Mutating a minibinder against a PF13711 domain protein

The target was a PF13711 domain protein from Selenomonas, and the sequence used may represent a single domain of it. The binder was a helical minibinder of 67 residues.

Target sequence: MVKSLPTWGELFGYRLFFWSNENDEPVHIHVCKGVPTPNATKIWIPPTGNPIVAHNHSGIPTKDLNRLLKGIAANKESIVYSWYQHFGRL

Starting binder sequence: MEEELARLYREMDRRPRRMIRRFRRSGASSPREFMARIFAERGIDDYEEITLESFAELLSALLRRLQ

Predicted structure:
């Protein structure tokens, strides 16, 4: 199954993307290398504080995951904006 | 298990001062120790260490902002 998903962008060779229908959840983003799978690493993006790793079932190495968390924090506004653009908040 | 983590996250997001009060009353030596206790209380046992660290950092940030 190939992707065709809303993609925010890439960091350190990883794709940062959203599943199509996740309006009911707190703001979050998924991370994968290559083809997205249901196990794609999930990271919550709180309104305050640092991103939270909800799970890392796809097994991104800890070193890369730490880099990703810093990059996500640095791009927080853009990611949150993209979330609301894709899912619409009323 | 992920459901419990999401529930905990939403509680901290929705009622941060309540979580801060729990921490202050707990006698825990650090936010990380407190969050580990909370994870255990809720039966959250299949988690990445970085997730525990993330929750500890969230509590730390709340303490700086709201206290």
């Amino acid at each position: 199954m190939v992707k065709s998903l809303p993609t925010w962008g890439e960091l350190f060779g990883y794709r940062l993307f959203f599943w199509s229908n996740e309006n009911d959840e707190p703001v979050h983003i998924h991370v994968c290398k290559g083809v997205p799978t249901p196990n794609a690493t999930k990271i919550w993006i709180p309104p305050t504080g640092n991103p939270i790793v909800a799970h890392n079932h796809s097994g991104i190495p800890t070193k890369d995951l730490n880099r990703l968390l810093k990059g996500i924090a640095a791009n927080k506004e853009s990611i949150v904006y993209s979330w609301y653009q894709h899912f619409g908040r009323l | 298990m992920e459901e419990e983590l999401a529930r905990l996250y939403r509680e901290m997001d929705r009622r941060p001062r309540r979580m801060i009060r729990r921490f202050r009353r707990s006698g825990a030596s650090s936010p990380r120790e407190f969050m580990a206790r909370i994870f255990a209380e809720r039966g959250i046992d299949d988690y990445e260490e970085i997730t525990l660290e993330s929750f500890a950092e969230l509590l730390s940030a709340l303490l700086r902002r709201l206290q």

The target site centred on strands bearing K42, W44, I52 and V53, bordered by the D24–P26 and I45–P51 loops and by a helix carrying L65 and L69. The binder met it with helix 1, helix 4 and the loop residue E48. All structures and binding outcomes described here were computed, not measured.

1. L58Y was predicted to improve binding over the starting design. In binder helix 4, leucine had only grazed target T48 and I52, whereas tyrosine settled against P46 and I52. The larger ring probably reached a nonpolar surface that leucine had left poorly covered. Elsewhere, binder S54 gained a hydrogen bond to the backbone of target V53, and binder E2 met target H55. This candidate became the working design.

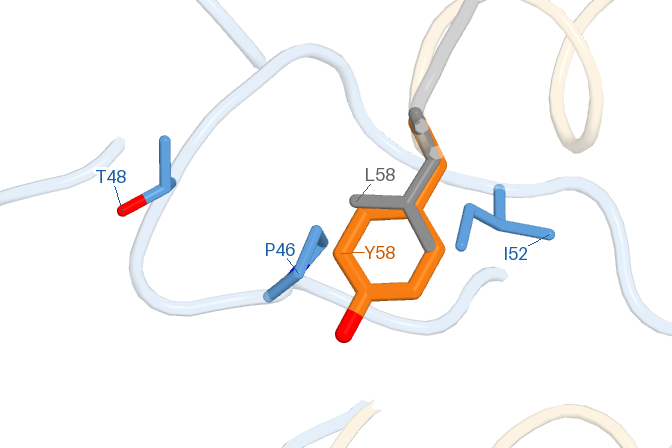
L58Y beside target P46, T48 and I52, with the old side chain gray, the new one orange and target residues blue. The close-ups each come from a single predicted structure, whose polar contacts are dashed; the discussion ignores those that don't recur across predictions.

2. Given S54M, the binder was expected to bind far worse than the working design. The serine, in helix 4, had rested on target I52 while hydrogen bonding to the V53 backbone. The mutant could not be placed reliably on the target, so its contacts were unknown. Methionine lacks a hydroxyl and may have been too bulky so close to the strand. S54 was retained.

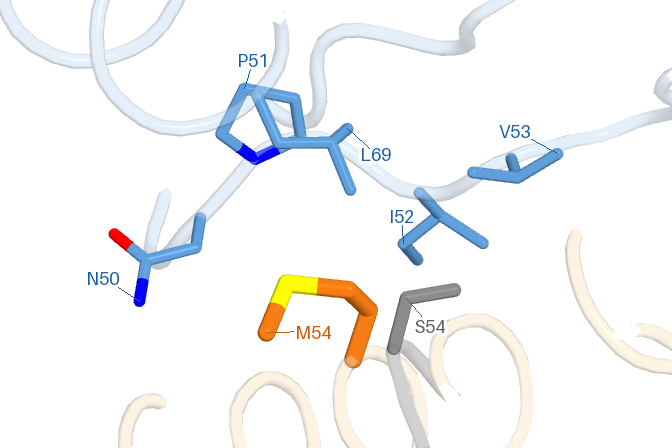
S54M with target N50, P51, I52, V53 and L69.

3. Once E48M was introduced, the modelled interaction weakened. The loop glutamate had only brushed target N56, and methionine lay against both N56 and L65. Binder Y58 also reached target T48, but binder I50 lost target L65, and binder S54 lost its hydrogen bond to the V53 backbone. The new packing apparently displaced more useful interactions, and the mutation was dropped.

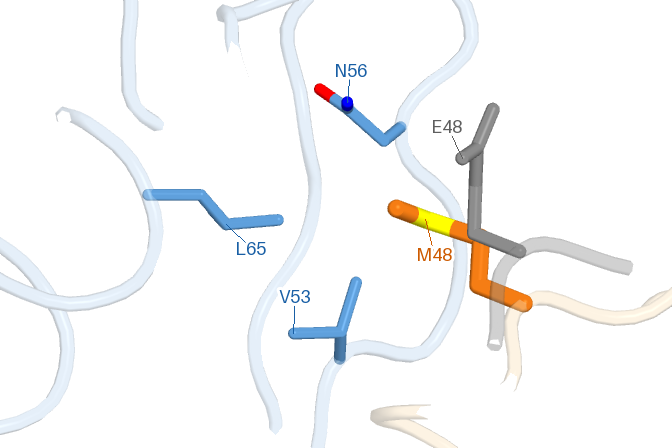
E48M with target V53, N56 and L65.

4. Carrying T51I, the candidate was predicted to be a far stronger binder than the working design. In helix 4, threonine had touched target V53 and hydrogen bonded to its backbone. Isoleucine kept the packing without the bond, while neighbouring binder I50 lost its own contact with V53. A branched hydrocarbon presumably suited this valine well enough to outweigh those losses, and it avoided the cost of stripping water from a hydroxyl. T51I joined L58Y in the working design.

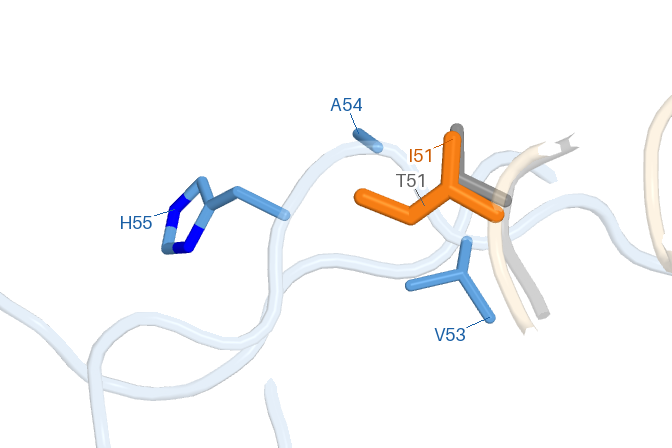
T51I beside target V53, A54 and H55.

5. E2N with E57I weakened predicted binding. In helix 1, E2 had formed a salt bridge with target K42, whereas the shorter, neutral asparagine merely skimmed A54, H55 and H57. In helix 4, isoleucine turned a marginal contact with target N50 into a closer one. The lost charge pair was a plausible cause, although the mutations were not separated. Neither was kept.

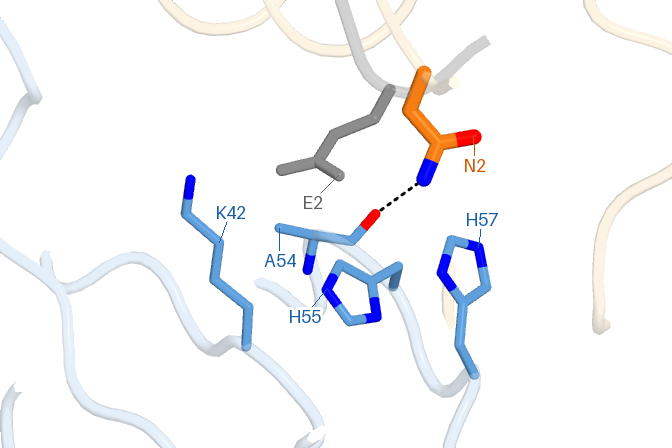
E2N with target K42, A54, H55 and H57.

6. Given E2S, Y9F and I50D, the binder was expected to bind much worse, and no dependable bound arrangement emerged. Previously, binder E2 had paired with target K42, Y9 in helix 1 had nestled among target P26, W44, P46 and I52, and I50 in helix 4 had leaned on target L65, N66 and L69. The mutations removed a charge partner and a hydroxyl, and put a carboxylate where leucines had been the neighbours. Any of these could have contributed, and all were discarded.

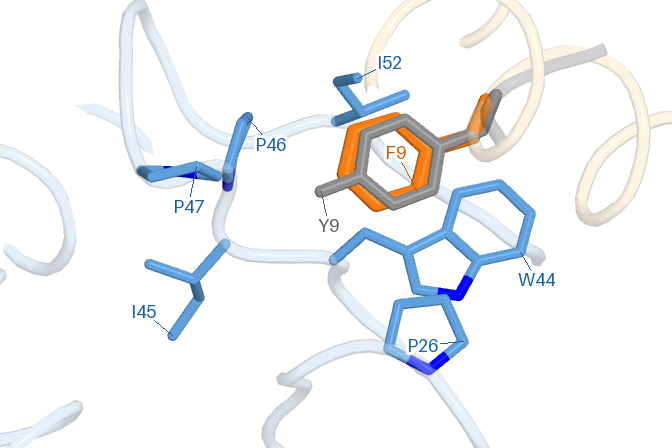
Y9F, laid onto the earlier design's pose, with target P26, W44, P46 and I52.

7. Once E2W and A6E were introduced into helix 1, the computed interaction weakened. Tryptophan lay against target H57 in place of the salt bridge to K42, while glutamate at position 6 touched target W44 as alanine had. As in candidate 5, the missing salt bridge may have mattered, though a new negative charge near the target's acidic D24–P26 loop was another possibility. The working design was unchanged.

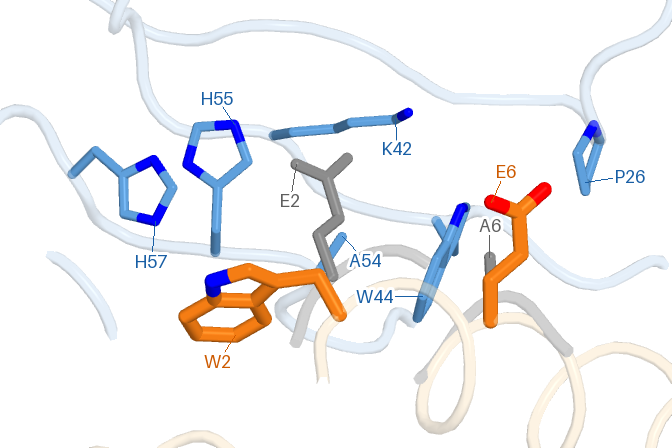
E2W and A6E with target P26, K42, W44 and H57.

8. Carrying Y9M and F55L, the candidate was predicted to be a far weaker binder than the working design. Methionine preserved the tyrosine's contacts with target P26, P46 and I52, and leucine in helix 4 preserved the phenylalanine's contact with I52. Both, however, lost target W44. Removing the aromatic rings probably left that broad tryptophan surface poorly covered, although each mutation's share was unknown. Both were set aside.

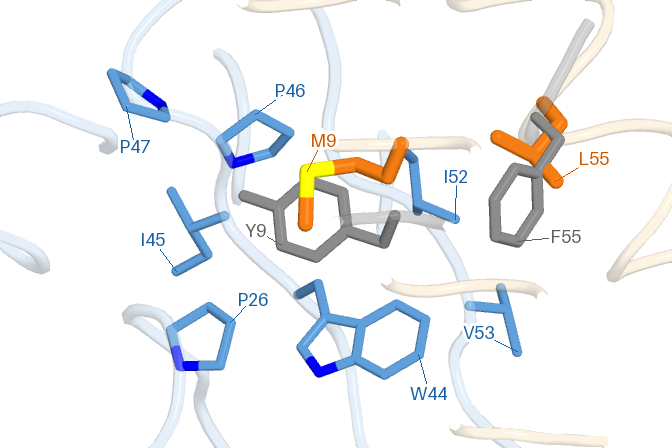
Y9M and F55L with target P26, W44, P46 and I52.

9. R10A, I51T and E57A together greatly weakened predicted binding. In helix 1, R10 had touched target P26 and hydrogen bonded to the D24 backbone, whereas alanine made no lasting contact. Position 57 still only grazed target N50. Threonine regained its bond to the target V53 backbone, binder I50 returned to V53, and binder E48 shifted its hydrogen bond to the backbone of target N56. Reversing the large gain of candidate 4 probably explained much of the decline, perhaps compounded by R10A. None was adopted.

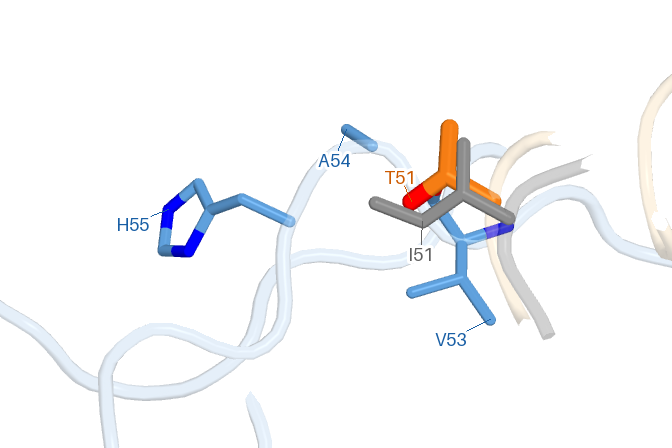
I51T beside target V53, A54 and H55.

10. Given S54Y and R65Y in helix 4, the binder was expected to bind far worse. S54 had sat against target I52 and bonded to the V53 backbone, and R65 had rested on target T48. The mutant's position on the target was too uncertain to assign new contacts. The resemblance to S54M suggested that position 54 had little room for bulk, although R65Y could also have contributed. The pair was rejected.

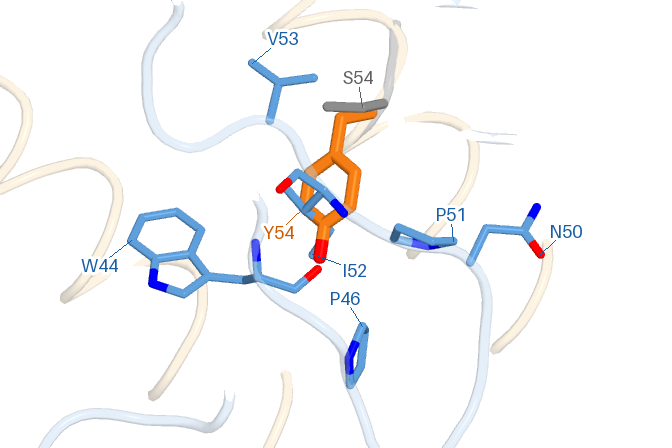
S54Y, laid onto the earlier design's pose, with target N50, P51, I52 and V53.

11. Once A6R and E57N were introduced, the modelled interaction strengthened. Alanine had touched only target W44, but arginine also reached P26 and formed a salt bridge with E25, despite lying near the positive K42. Asparagine, like glutamate before it, just brushed target N50. Binder E2 gained contact with target W44 as binder F55 lost it. The new charge pair offered an explanation consistent with the decline in the candidate carrying A6E, but A6R was not tested alone. Both mutations entered the working design.

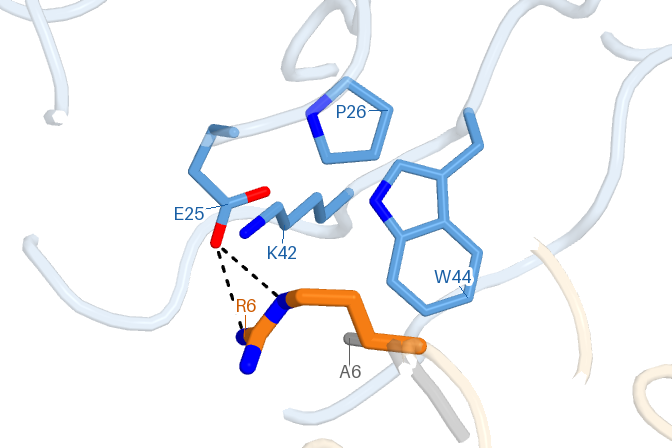
A6R with target E25, P26, K42 and W44.

12. Carrying E48R and I51M, the candidate was predicted to be a much weaker binder than the working design. By this stage E48 lay against target N56 and hydrogen bonded to it, whereas arginine found no stable partner. Methionine still touched target V53, but its flexible, unbranched chain may have fitted less snugly than isoleucine. Either change could have been responsible, and neither was kept.

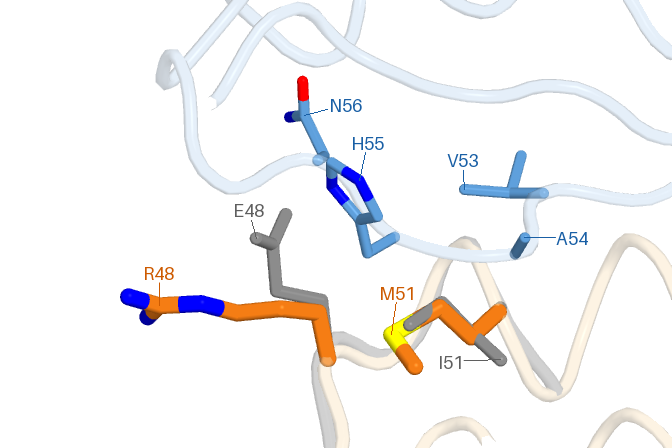
I51M and E48R with target V53, A54, H55 and N56.

13. Y9I sharply weakened predicted binding. Isoleucine kept the tyrosine's contacts with target W44 and I52 but no longer reached P26 or P46, and binder R10 lost its hydrogen bond to the target D24 backbone. Methionine in candidate 8 had kept the prolines and missed W44. The flat aromatic ring thus seemed to span a patch that either aliphatic chain covered only in part. Y9 stayed.

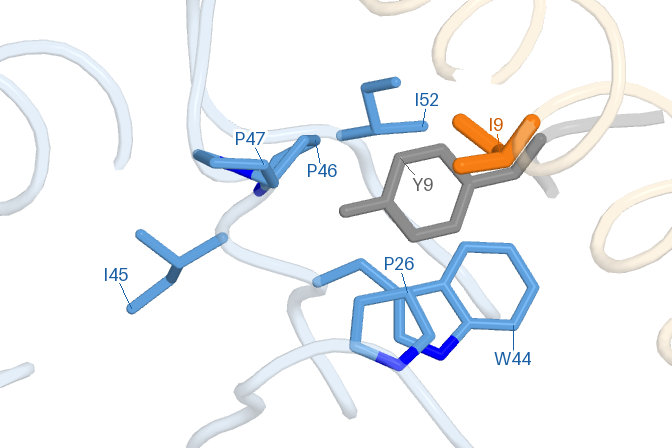
Y9I among target P26, W44, P46 and I52.

14. Given Y58W, the binder was expected to bind far worse. Tryptophan remained against target P46 and I52 and added a hydrogen bond to T48, but gave up the tyrosine's contact with G49. Further along helix 4, binder A61 lost target G49 and binder L62 lost target T48. The bulkier ring probably held the helix away from this loop. Tyrosine, intermediate in size between leucine and tryptophan, was retained.

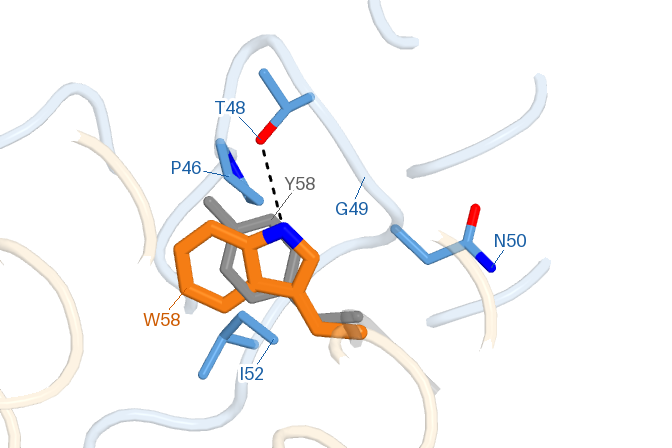
Y58W with target P46, T48, G49 and I52.

15. Once D46G, A61S and R65L were introduced, the computed interaction strengthened. In helix 4, serine kept alanine's contact with target G49, added one with N50 and hydrogen bonded to the N50 backbone. Leucine rested on target T48 as arginine had, and binder loop position 46 made no persistent target contact before or after. Binder S54 also met target V53, and the binder N57 backbone bonded to target N50. A closer fit along the target loop probably helped, though no single mutation could be credited. All three were carried forward.

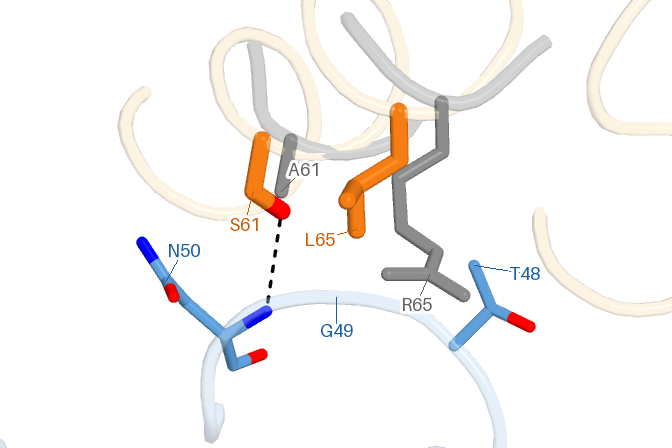
A61S and R65L beside target T48, G49 and N50.

16. Carrying E48Y, F55L and S61D, the candidate was predicted to be a far weaker binder than the working design. Tyrosine touched target N56 without glutamate's hydrogen bond, and leucine kept the contact with target I52. Aspartate retained target G49 and the N50 backbone bond, trading packing against N50 for further hydrogen bonding. Binder R10 gained a salt bridge to target D24 and binder I50 met target V53, but the binder-to-target contacts E2–W44, S54–V53 and N57–N50 disappeared. These mixed changes did not identify a cause, and the candidate was discarded.

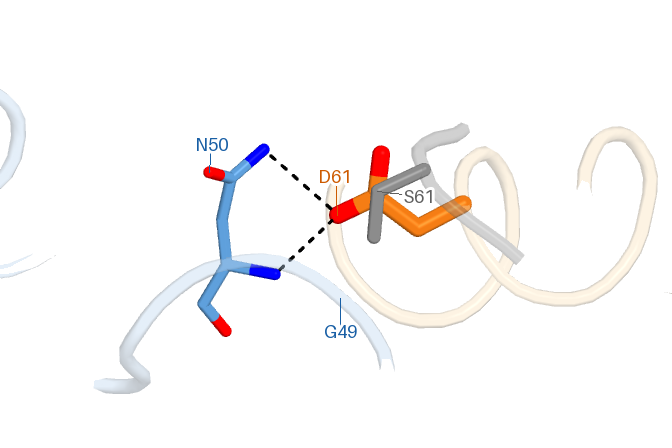
S61D beside target G49 and N50.

The best design overall was candidate 15, which combined A6R, D46G, T51I, E57N, L58Y, A61S and R65L. It was predicted to bind far better than the starting design, and its interface was modelled with confidence.

Final binder sequence: MEEELRRLYREMDRRPRRMIRRFRRSGASSPREFMARIFAERGIDGYEEIILESFANYLSSLLRLLQ

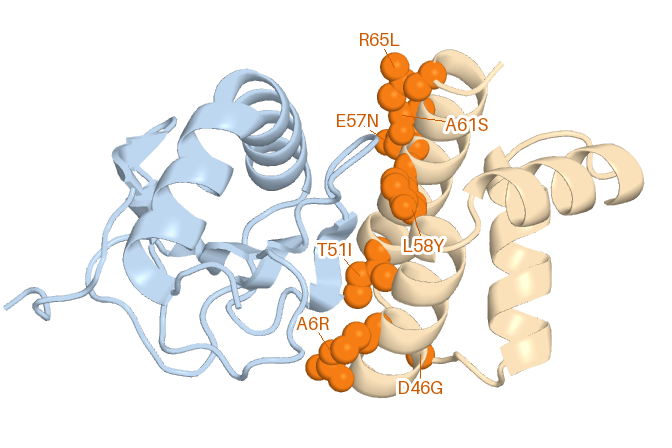
The final complex, with the target pale blue, the binder pale orange and side chains that differ from the start as orange spheres.

In binder helix 1, the predictions favored tyrosine at position 9, spanning target P26, W44, P46 and I52, with L5 also covering W44. Around this nonpolar centre, the preferred designs matched charges, pairing binder E2 with target K42 and binder R6 with target E25, while binder R10 bonded to the target D24 backbone. The evidence for these charged positions came only from combined mutations.

In binder helix 4, the clearest predicted preferences were a branched hydrophobic isoleucine at 51 against target V53, a small serine at 54 beside the target strand, and tyrosine at 58 against target P46 and I52. The best design also kept nonpolar I50 against the target helix, E48 bonded to target N56, and S61, L62 and L65 along the target's T48–N50 stretch.

The predictions argued against bulk at binder position 54, tryptophan at 58, aliphatic replacements for Y9 and, less conclusively, giving up E2, E48 or F55. They also disfavored new contacts that came at the expense of those made by neighbouring residues.